# Side-chain requirements of a nanobody designed against a Denitrovibrio protein

The target is a colicin D immunity protein domain-containing protein from Denitrovibrio; the sequence used may represent one domain of it.

Target sequence: MDVFDKMLKEAIRAARDEDLPDSVLEQIKYIYDNKTKFTDISLIDELVERLEDYEPFADVGCGNESYSTADVKRAVENILSR

The site is largely helical and is addressed by a nanobody (VHH) of 117 residues.

Starting binder sequence: QVQLQESGGGLVQPGGSLRLSCAASGSISSNDFAGWYRQAPGKQREPVAISLTADLGDYAEPVKGRFTISRDNAQNKVYLQMNSLKPEDTAVYYCWLHKLALSQISWGQGTQVTVSS

Predicted complex (target, then binder):
């Protein structure tokens, strides 16, 4: 499973289980469908990391490394700006 | 809202096979996502398989290598081929469809799969 396949898998899980907005999922689907245009793999890795630890209302507790919806959106925007 | 109807469940011996079908009352597009969940008695509903694309699926660890998800968007159907069935696969299996453009998730009513001597 390549990094784009993992990105899409985690995005679908996040939308189904953690209320990732459908607008964000649409952008991620666009990245997947056009992956030959998105050659900076480090940005894709960053998005995957944020999706793996996504919580829509990230907790402010000690040692929490959760990512909010805004964090995921910023990672998506960084990819799309290229 | 799209309605989903599962079929193909039933009683099967360990080591047997079943093919589940999920018929959608509306179109399934390349932007839509679909999959299968299951729920065994006394357990939480758990994911089984996700159709990431028409050609690519992702699977829960206990079913990898035994189950295959596929879909036919032209026929508005999603399938789950289940091979090498085990008693622990006994559950109600649910189809789901996420119509992305409509922001709608639909669930089927479920089909019972029972793996027993």
């Amino acid at each position: 499973m390549d990094v784009f396949d993992k990105m899409l898998k985690e995005a679908i899980r996040a939308a189904r289980d953690e209320d990732l907005p459908d607008s964000v999922l649409e952008q991620i689907k666009y990245i997947y469908d056009n992956k030959t245009k998105f050659t900076d793999i480090s940005l894709i890795d960053e998005l995957v990391e944020r999706l793996e630890d996504y919580e829509p209302f990230a907790d402010v507790g000690c040692g929490n490394e959760s990512y909010s919806t805004a964090d995921v959106k910023r990672a998506v925007e960084n990819i799309l700006s290229r | 809202q799209v309605q989903l109807q599962e079929s193909g469940g039933g009683l099967v011996q360990p080591g047997g096979s079943l093919r589940l079908s999920c018929a959608a009352s509306g179109s399934i597009s390349s932007n839509d996502f679909a999959g299968w969940y299951r729920q065994a008695p006394g357990k939480q509903r758990e994911p089984v398989a996700i159709s990431l694309t028409a050609d690519l699926g992702d699977y829960a660890e206990p079913v990898k290598g035994r189950f295959t998800i596929s879909r036919d968007n032209a026929q508005n159907k999603v399938y789950l081929q289940m091979n090498s069935l085990k008693p622990e696969d006994t559950a109600v299996y649910y189809c789901w469809l996420h119509k992305l453009a409509l922001s709608q998730i639909s669930w089927g009513q479920g089909t019972q799969v029972t793996v027993s001597s």

On the target, hydrophobic Leu8, Ile12 and Leu25 lie among basic Lys9, Arg16 and Lys29 and acidic Asp5, Asp17, Asp22 and Glu26. The starting binder meets this surface with its three complementarity-determining regions (CDRs) and framework Tyr37. Numbering is sequential along each chain and follows no antibody scheme.

Each round mutates the incumbent, the best binder so far. All structures are modelled, and the effects on binding are computed estimates that no experiment has tested.

Round 1. D58L/L100K/A101K/S103Y alters CDR2 Asp58, which forms a salt bridge with target Lys9, and three CDR3 residues. Leu100 rests on target Asp22, Leu25 and Glu26, Ala101 grazes Glu26, and Ser103 hydrogen-bonds to Asp22. The variant is predicted to behave as a severely compromised binder. No reliable pose emerges; loss of the salt bridge and crowding around CDR3 are both plausible causes.

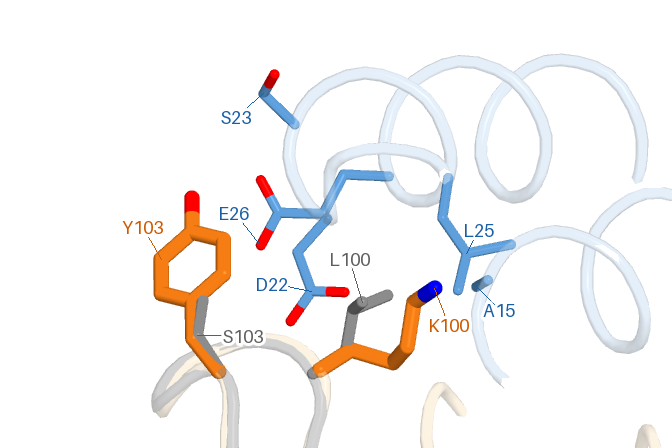
L100K/S103Y, overlaid on the incumbent's pose near target Asp22, Leu25 and Glu26, with old side chains gray, new ones orange and target residues blue. These views use one predicted model apiece and draw its polar contacts as dashes; only those that persist from model to model count as bonds in the text.

Round 2. S30I/F33L/T53N/L56M spans two loops. In CDR1, Ser30 makes a backbone hydrogen bond with target Lys29, and Phe33 lies against target Leu8, Ile12, Leu25 and Lys29. In CDR2, Thr53 and Leu56 touch target Tyr32 and Asp5, respectively. As a result of these mutations, predicted affinity falls sharply. The binder cannot be placed with confidence. Leucine may underfill the space of the aromatic ring, although its effect is not isolated.

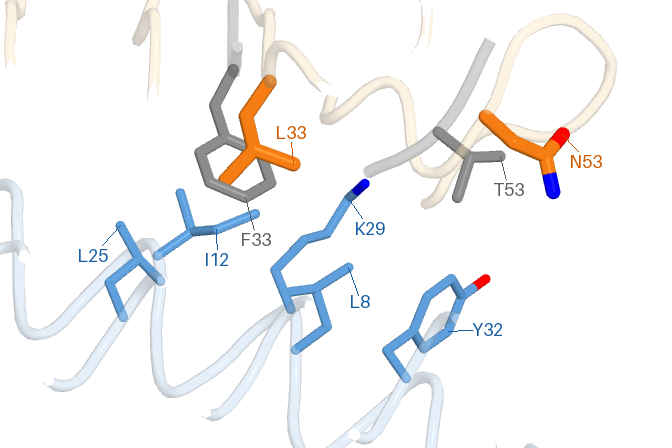
F33L/T53N beside target Leu8, Ile12, Leu25, Lys29 and Tyr32.

Round 3. F33W/L56E/D58V/L100I changes the ring on the target's hydrophobic patch, the CDR2 partners of target Asp5 and Lys9, and the CDR3 leucine over target Leu25. Seemingly, the variant's computed affinity is far lower than the incumbent's. Its contacts are uncertain, but placing glutamate near Asp5 while removing the countercharge to Lys9 is probably electrostatically costly.

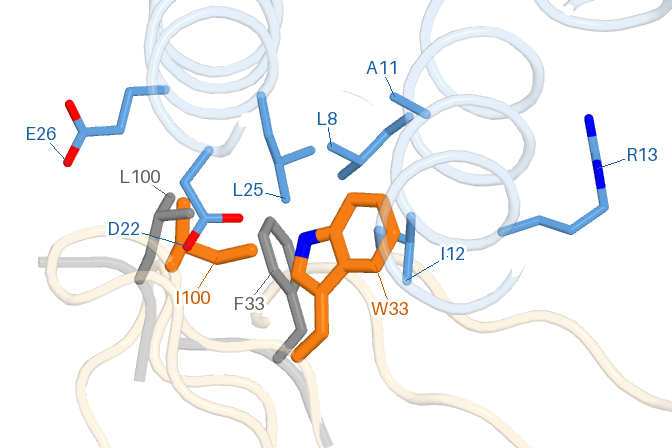
F33W/L100I, overlaid on the incumbent's pose near target Leu8, Ile12, Leu25 and Glu26.

Round 4. L52I exchanges a CDR2 leucine, which lies against target Leu8 and Lys9, for its isomer. Against the incumbent, predicted binding is stronger. Ile52 touches the same residues, so the contacts alone do not explain the gain; branching nearer the backbone may fit this surface more closely. The L52I variant becomes the incumbent.

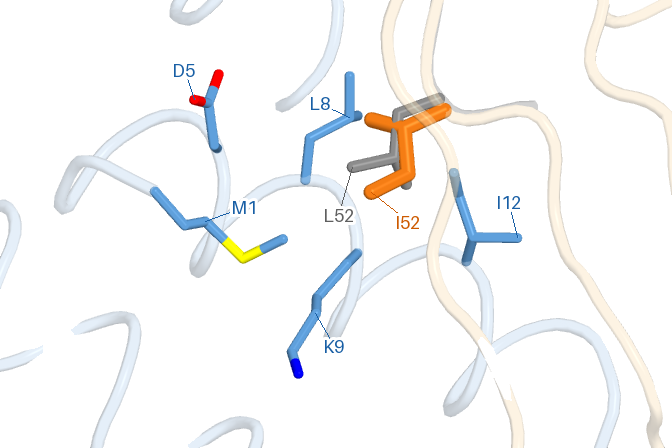
L52I beside target Leu8, Lys9 and Ile12.

Round 5. S30N/F33G/L100I/S103V replaces the serines bonded to target Lys29 and Asp22, together with Phe33 and Leu100, which in this incumbent both touch target Leu25 and Lys29. It seems from the prediction that the combination is highly unfavorable to binding. No dependable complex results. Glycine presumably leaves the hydrophobic patch uncovered, and valine lacks the hydroxyl of Ser103.

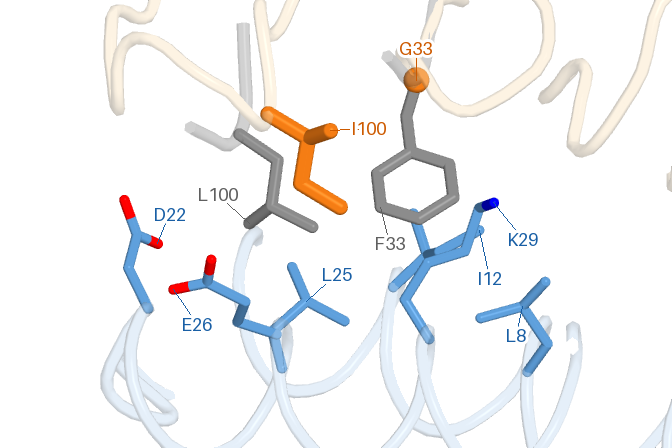
F33G/L100I, overlaid on the incumbent's pose near target Leu8, Ile12, Leu25 and Lys29.

Round 6. W96Y substitutes the CDR3 tryptophan that rests on target Ile12 and Arg16. It leaves the binder's modelled hold on the target looser. Tyr96 only brushes those residues, although binder Asn31 gains a hydrogen bond to target Lys29. The broader indole probably spans the isoleucine and arginine better than a single ring can.

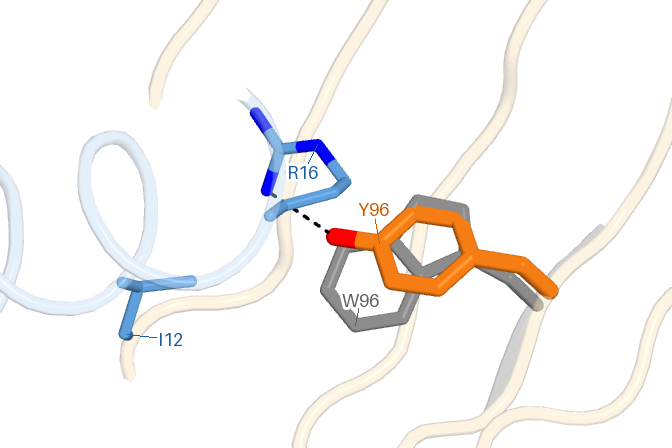
W96Y beside target Ile12 and Arg16.

Round 7. S103G removes the side chain of the CDR3 serine that hydrogen-bonds to target Asp22. The variant is predicted to behave about as well as the incumbent. Gly103 scarcely reaches Asp22, suggesting that the bond contributes little net energy, perhaps because water can replace it. The incumbent keeps Ser103.

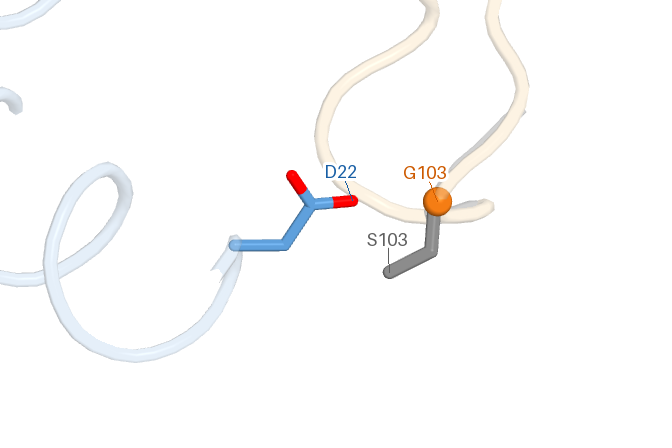
S103G beside target Asp22.

Round 8. S30E/F33Q/I52Y/L56H changes the CDR1 contacts with target Lys29 and the hydrophobic patch, and the CDR2 contacts with target Leu8, Lys9 and Asp5. As a result, expected affinity drops steeply. The pose is unresolved. Polar glutamine may suit the patch poorly, and tyrosine may be too large for position 52.

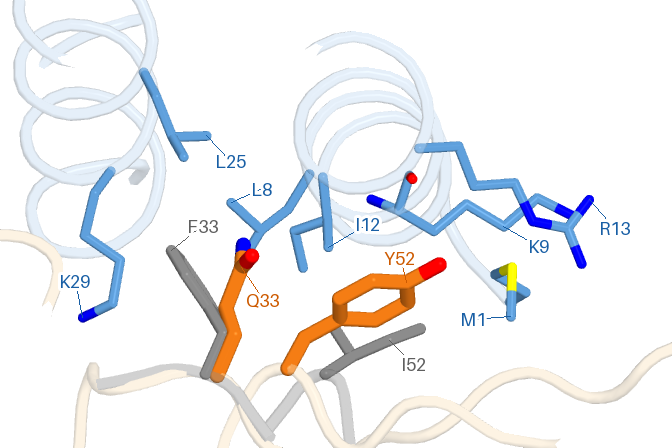
F33Q/I52Y, overlaid on the incumbent's pose near target Leu8, Lys9, Ile12 and Leu25.

Round 9. I50Y/T53W/L56H/S103R replaces CDR2 Ile50, which touches target Ile12 and Arg13, along with the partners of target Tyr32, Asp5 and Asp22. The variant's predicted affinity appears much lower than the incumbent's. No trustworthy arrangement is found, possibly because several bulkier side chains keep the surfaces from meeting.

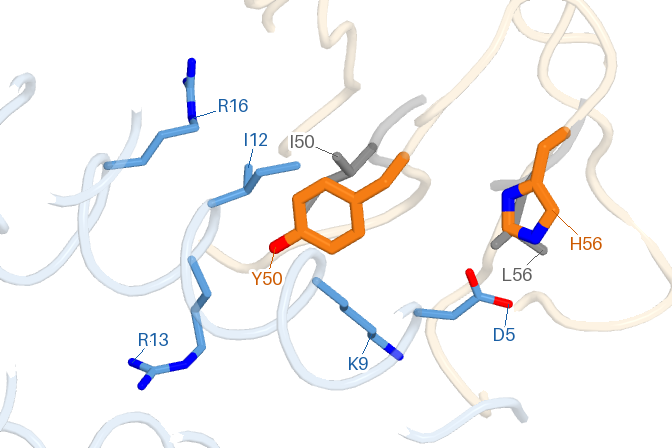
I50Y/L56H beside target Asp5, Lys9, Ile12 and Arg13.

Round 10. I52L/A54E/G57T/H98Y restores leucine beside target Leu8 and Lys9, changes two CDR2 residues without persistent contacts, and replaces CDR3 His98, which hydrogen-bonds to target Asp22. Relative to the incumbent, modelled binding is far weaker. Tyr98 keeps that bond and reaches target Leu25, Leu52 shifts from target Leu8 to Ile12, Thr57 grazes target Lys9, and Glu54 finds no lasting partner. Binder Asn31 and Pro47 gain contacts with target Lys29 and Arg16, but binder Tyr37, Ile50 and Trp96 lose theirs with target Asp17, Ile12 and Arg16, respectively. The binder probably sits less favorably as a whole.

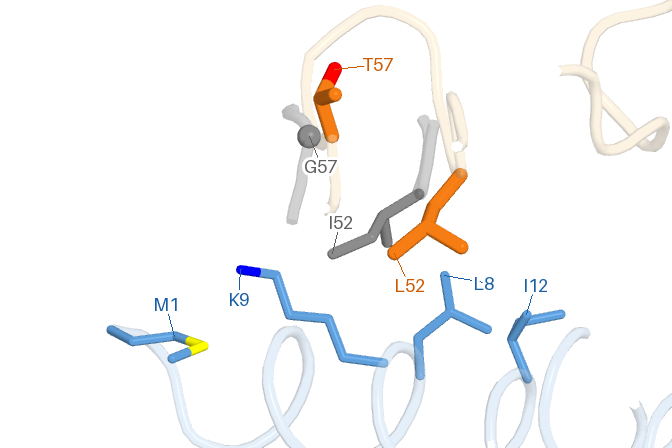
I52L/G57T beside target Leu8, Lys9 and Ile12.

Round 11. H98Y alone replaces the histidine bonded to target Asp22. In this incumbent, it seems strongly unfavorable to predicted binding. Tyr98 preserves the bond and adds packing against target Leu25, while binder Asn31 bonds to target Lys29. These contacts do not explain the loss, though the larger ring may strain the loop in its present sequence.

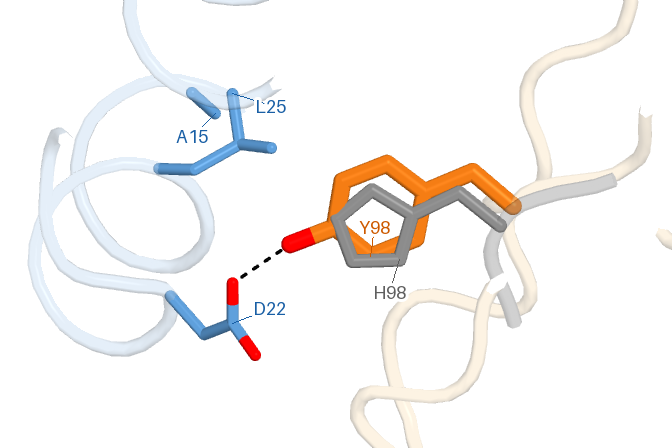
H98Y beside target Ala15, Asp22 and Leu25.

Round 12. H98K puts a positive charge in place of the same histidine, opposite target Asp22. It leaves the computed hold much looser, even though Lys98 forms a salt bridge with Asp22 and binder Ile52 gains contact with target Ile12. The charge pair may not repay the cost of desolvating and immobilizing a lysine.

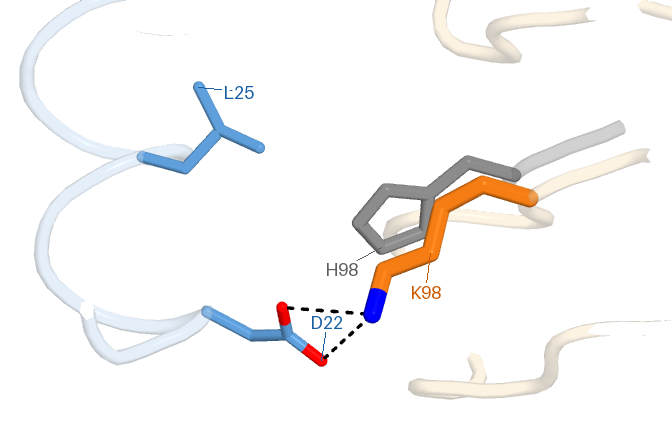
H98K beside target Asp22 and Leu25.

Round 13. L100F introduces a ring where CDR3 Leu100 meets target Asp22, Leu25, Glu26 and Lys29. In the model, the variant behaves as a greatly weakened binder. This one mutation is enough to leave the pose undefined, suggesting that shape matters here as well as hydrophobicity.

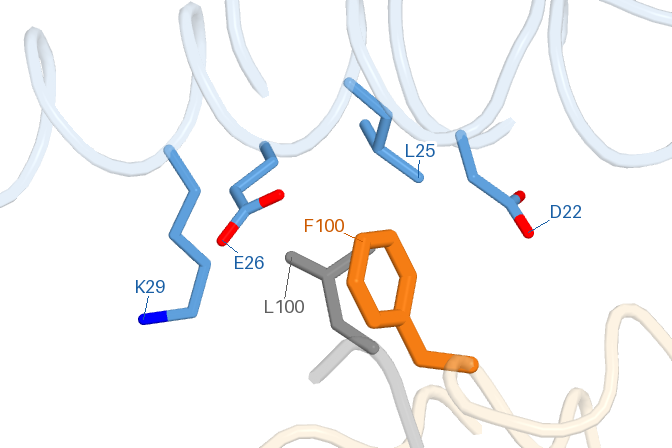
L100F beside target Asp22, Leu25, Glu26 and Lys29.

Round 14. A34M/I52L/H98Y/S103G alters CDR1 Ala34, which has no stable target contact, the isoleucine on target Leu8 and Lys9, and both hydrogen-bond partners of target Asp22. As a result, predicted affinity decreases greatly. Tyr98 lies against target Ala15 and Leu25, but neither it nor Gly103 bonds to Asp22. Met34 remains unengaged, Leu52 loses target Leu8, and binder Ile50 loses target Ile12. Poorer anchoring of both CDR2 and CDR3 is a likely cause.

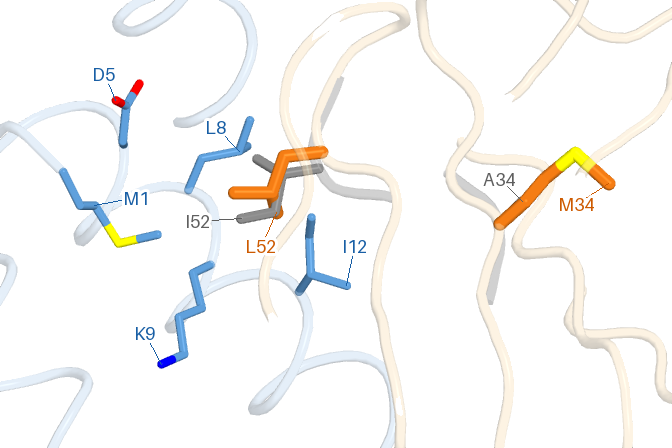
A34M/I52L, shown with target Leu8, Lys9 and Ile12.

Round 15. I50Y enlarges the CDR2 residue lying on target Ile12 and Arg13. Seemingly, the variant's modelled affinity is lower than the incumbent's. Tyr50 retains both contacts, reaches target Arg16 and hydrogen-bonds to target Asp17. The added contacts do not account for the decline; crowding or partial burial of polar groups may outweigh them.

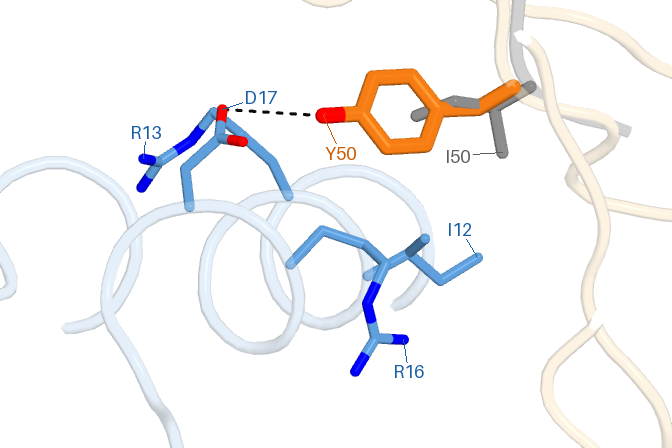
I50Y beside target Ile12, Arg13, Arg16 and Asp17.

Round 16. I52T places a smaller, polar residue with similar branching where isoleucine meets target Leu8 and Lys9. Compared with the incumbent, predicted binding is much weaker. Thr52 gives up both contacts and touches target Ile12 instead. Branching alone thus appears insufficient without the nonpolar bulk of isoleucine.

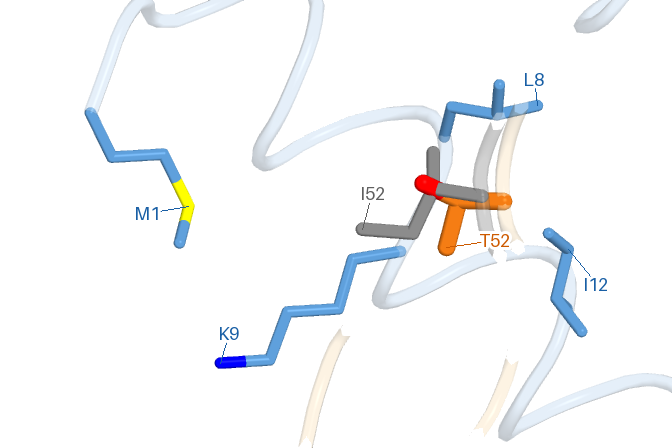
I52T beside target Leu8, Lys9 and Ile12.

Round 17. F33L/I50Q/T53I/D58Y changes two residues covering target Ile12, the threonine on target Tyr32 and the aspartate paired with target Lys9. It seems that this set is very unfavorable to computed binding. The model settles on no clear orientation, plausibly because hydrophobic coverage and charge pairing are reduced together.

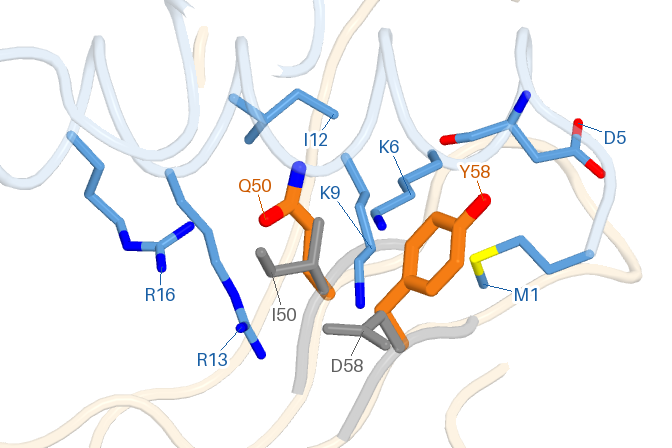
I50Q/D58Y, overlaid on the incumbent's pose near target Lys9, Ile12 and Arg13.

Round 18. D58Q substitutes a longer, neutral amide for the CDR2 carboxylate that pairs with target Lys9. It leaves the predicted hold far looser, with no credible docking geometry. The salt bridge is probably a principal anchor, consistent with rounds 1, 3 and 17, although charge and length change together here.

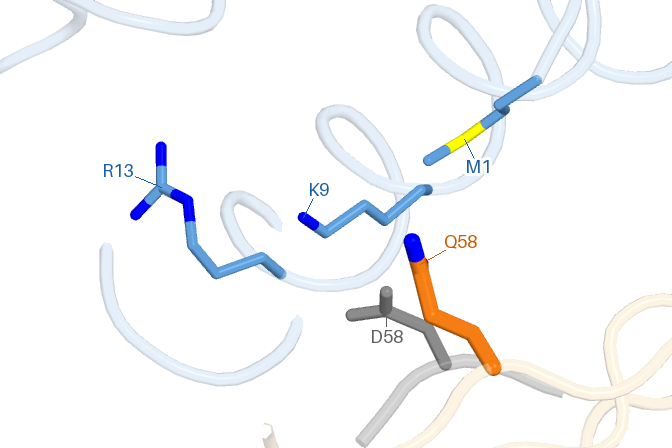
D58Q beside target Met1, Lys9 and Arg13.

Round 19. A54P/H98Y/A101G/I105L replaces the histidine bonded to target Asp22 and three residues without persistent contacts: Ala54 in CDR2, and Ala101 and Ile105 in CDR3. The variant is predicted to behave as an improved binder and becomes the incumbent. Tyr98 bonds to Asp22 and rests on target Ala15 and Leu25, Gly101 adds a backbone hydrogen bond to Asp22, and Leu105 reaches target Arg16. Pro54 has no steady partner. Binder Asn31 bonds to target Lys29, as it also does in several lower-ranked variants. Since H98Y alone is unfavorable, the accompanying mutations may let the loop accommodate tyrosine or may simply outweigh its cost; none can be credited individually.

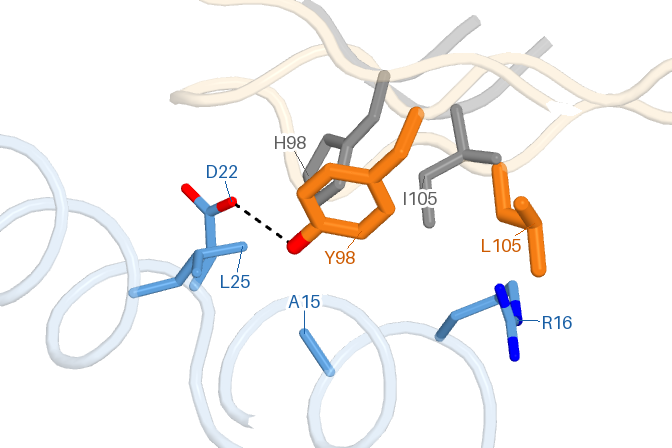
H98Y/I105L beside target Ala15, Arg16, Asp22 and Leu25.

The best design overall is that of round 19. It carries L52I/A54P/H98Y/A101G/I105L and is predicted to bind far better than the starting nanobody, through a confidently modelled interface.

Final binder sequence: QVQLQESGGGLVQPGGSLRLSCAASGSISSNDFAGWYRQAPGKQREPVAISITPDLGDYAEPVKGRFTISRDNAQNKVYLQMNSLKPEDTAVYYCWLYKLGLSQLSWGQGTQVTVSS

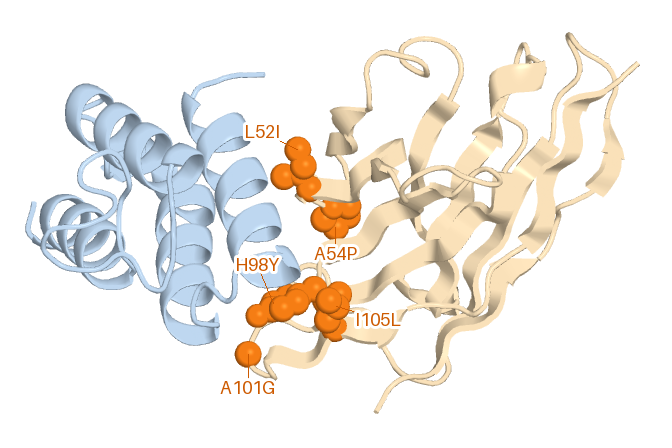
The final complex, with the target pale blue, the binder pale orange and the side chains that differ from the start as orange spheres.

The predictions favor a binder that covers target Leu8, Ile12 and Leu25 with closely fitted nonpolar side chains: isoleucine at positions 50 and 52, leucine at 100 and probably phenylalanine at 33, which is mutated only in combinations. Around this center, they favor Asp58 opposite target Lys9 and the broad ring of Trp96 against target Arg16, which binder Tyr37 and Leu105 also contact. Target Asp22 is best served by hydrogen bonds from CDR3. Histidine is preferred at position 98 in the original loop, while tyrosine is favored only in the design that also has Pro54, Gly101 and Leu105. The hydroxyl of Ser103 appears dispensable, at least alongside His98.

The predictions disfavor neutralizing binder position 58, placing threonine at 52 or lysine at 98, shrinking the ring at 96, and introducing the tested aromatics at 50 or 100. They also disfavor replacing several established contacts at once, and they suggest that an added hydrogen bond or salt bridge is worth little unless the side chain that makes it fits its surroundings.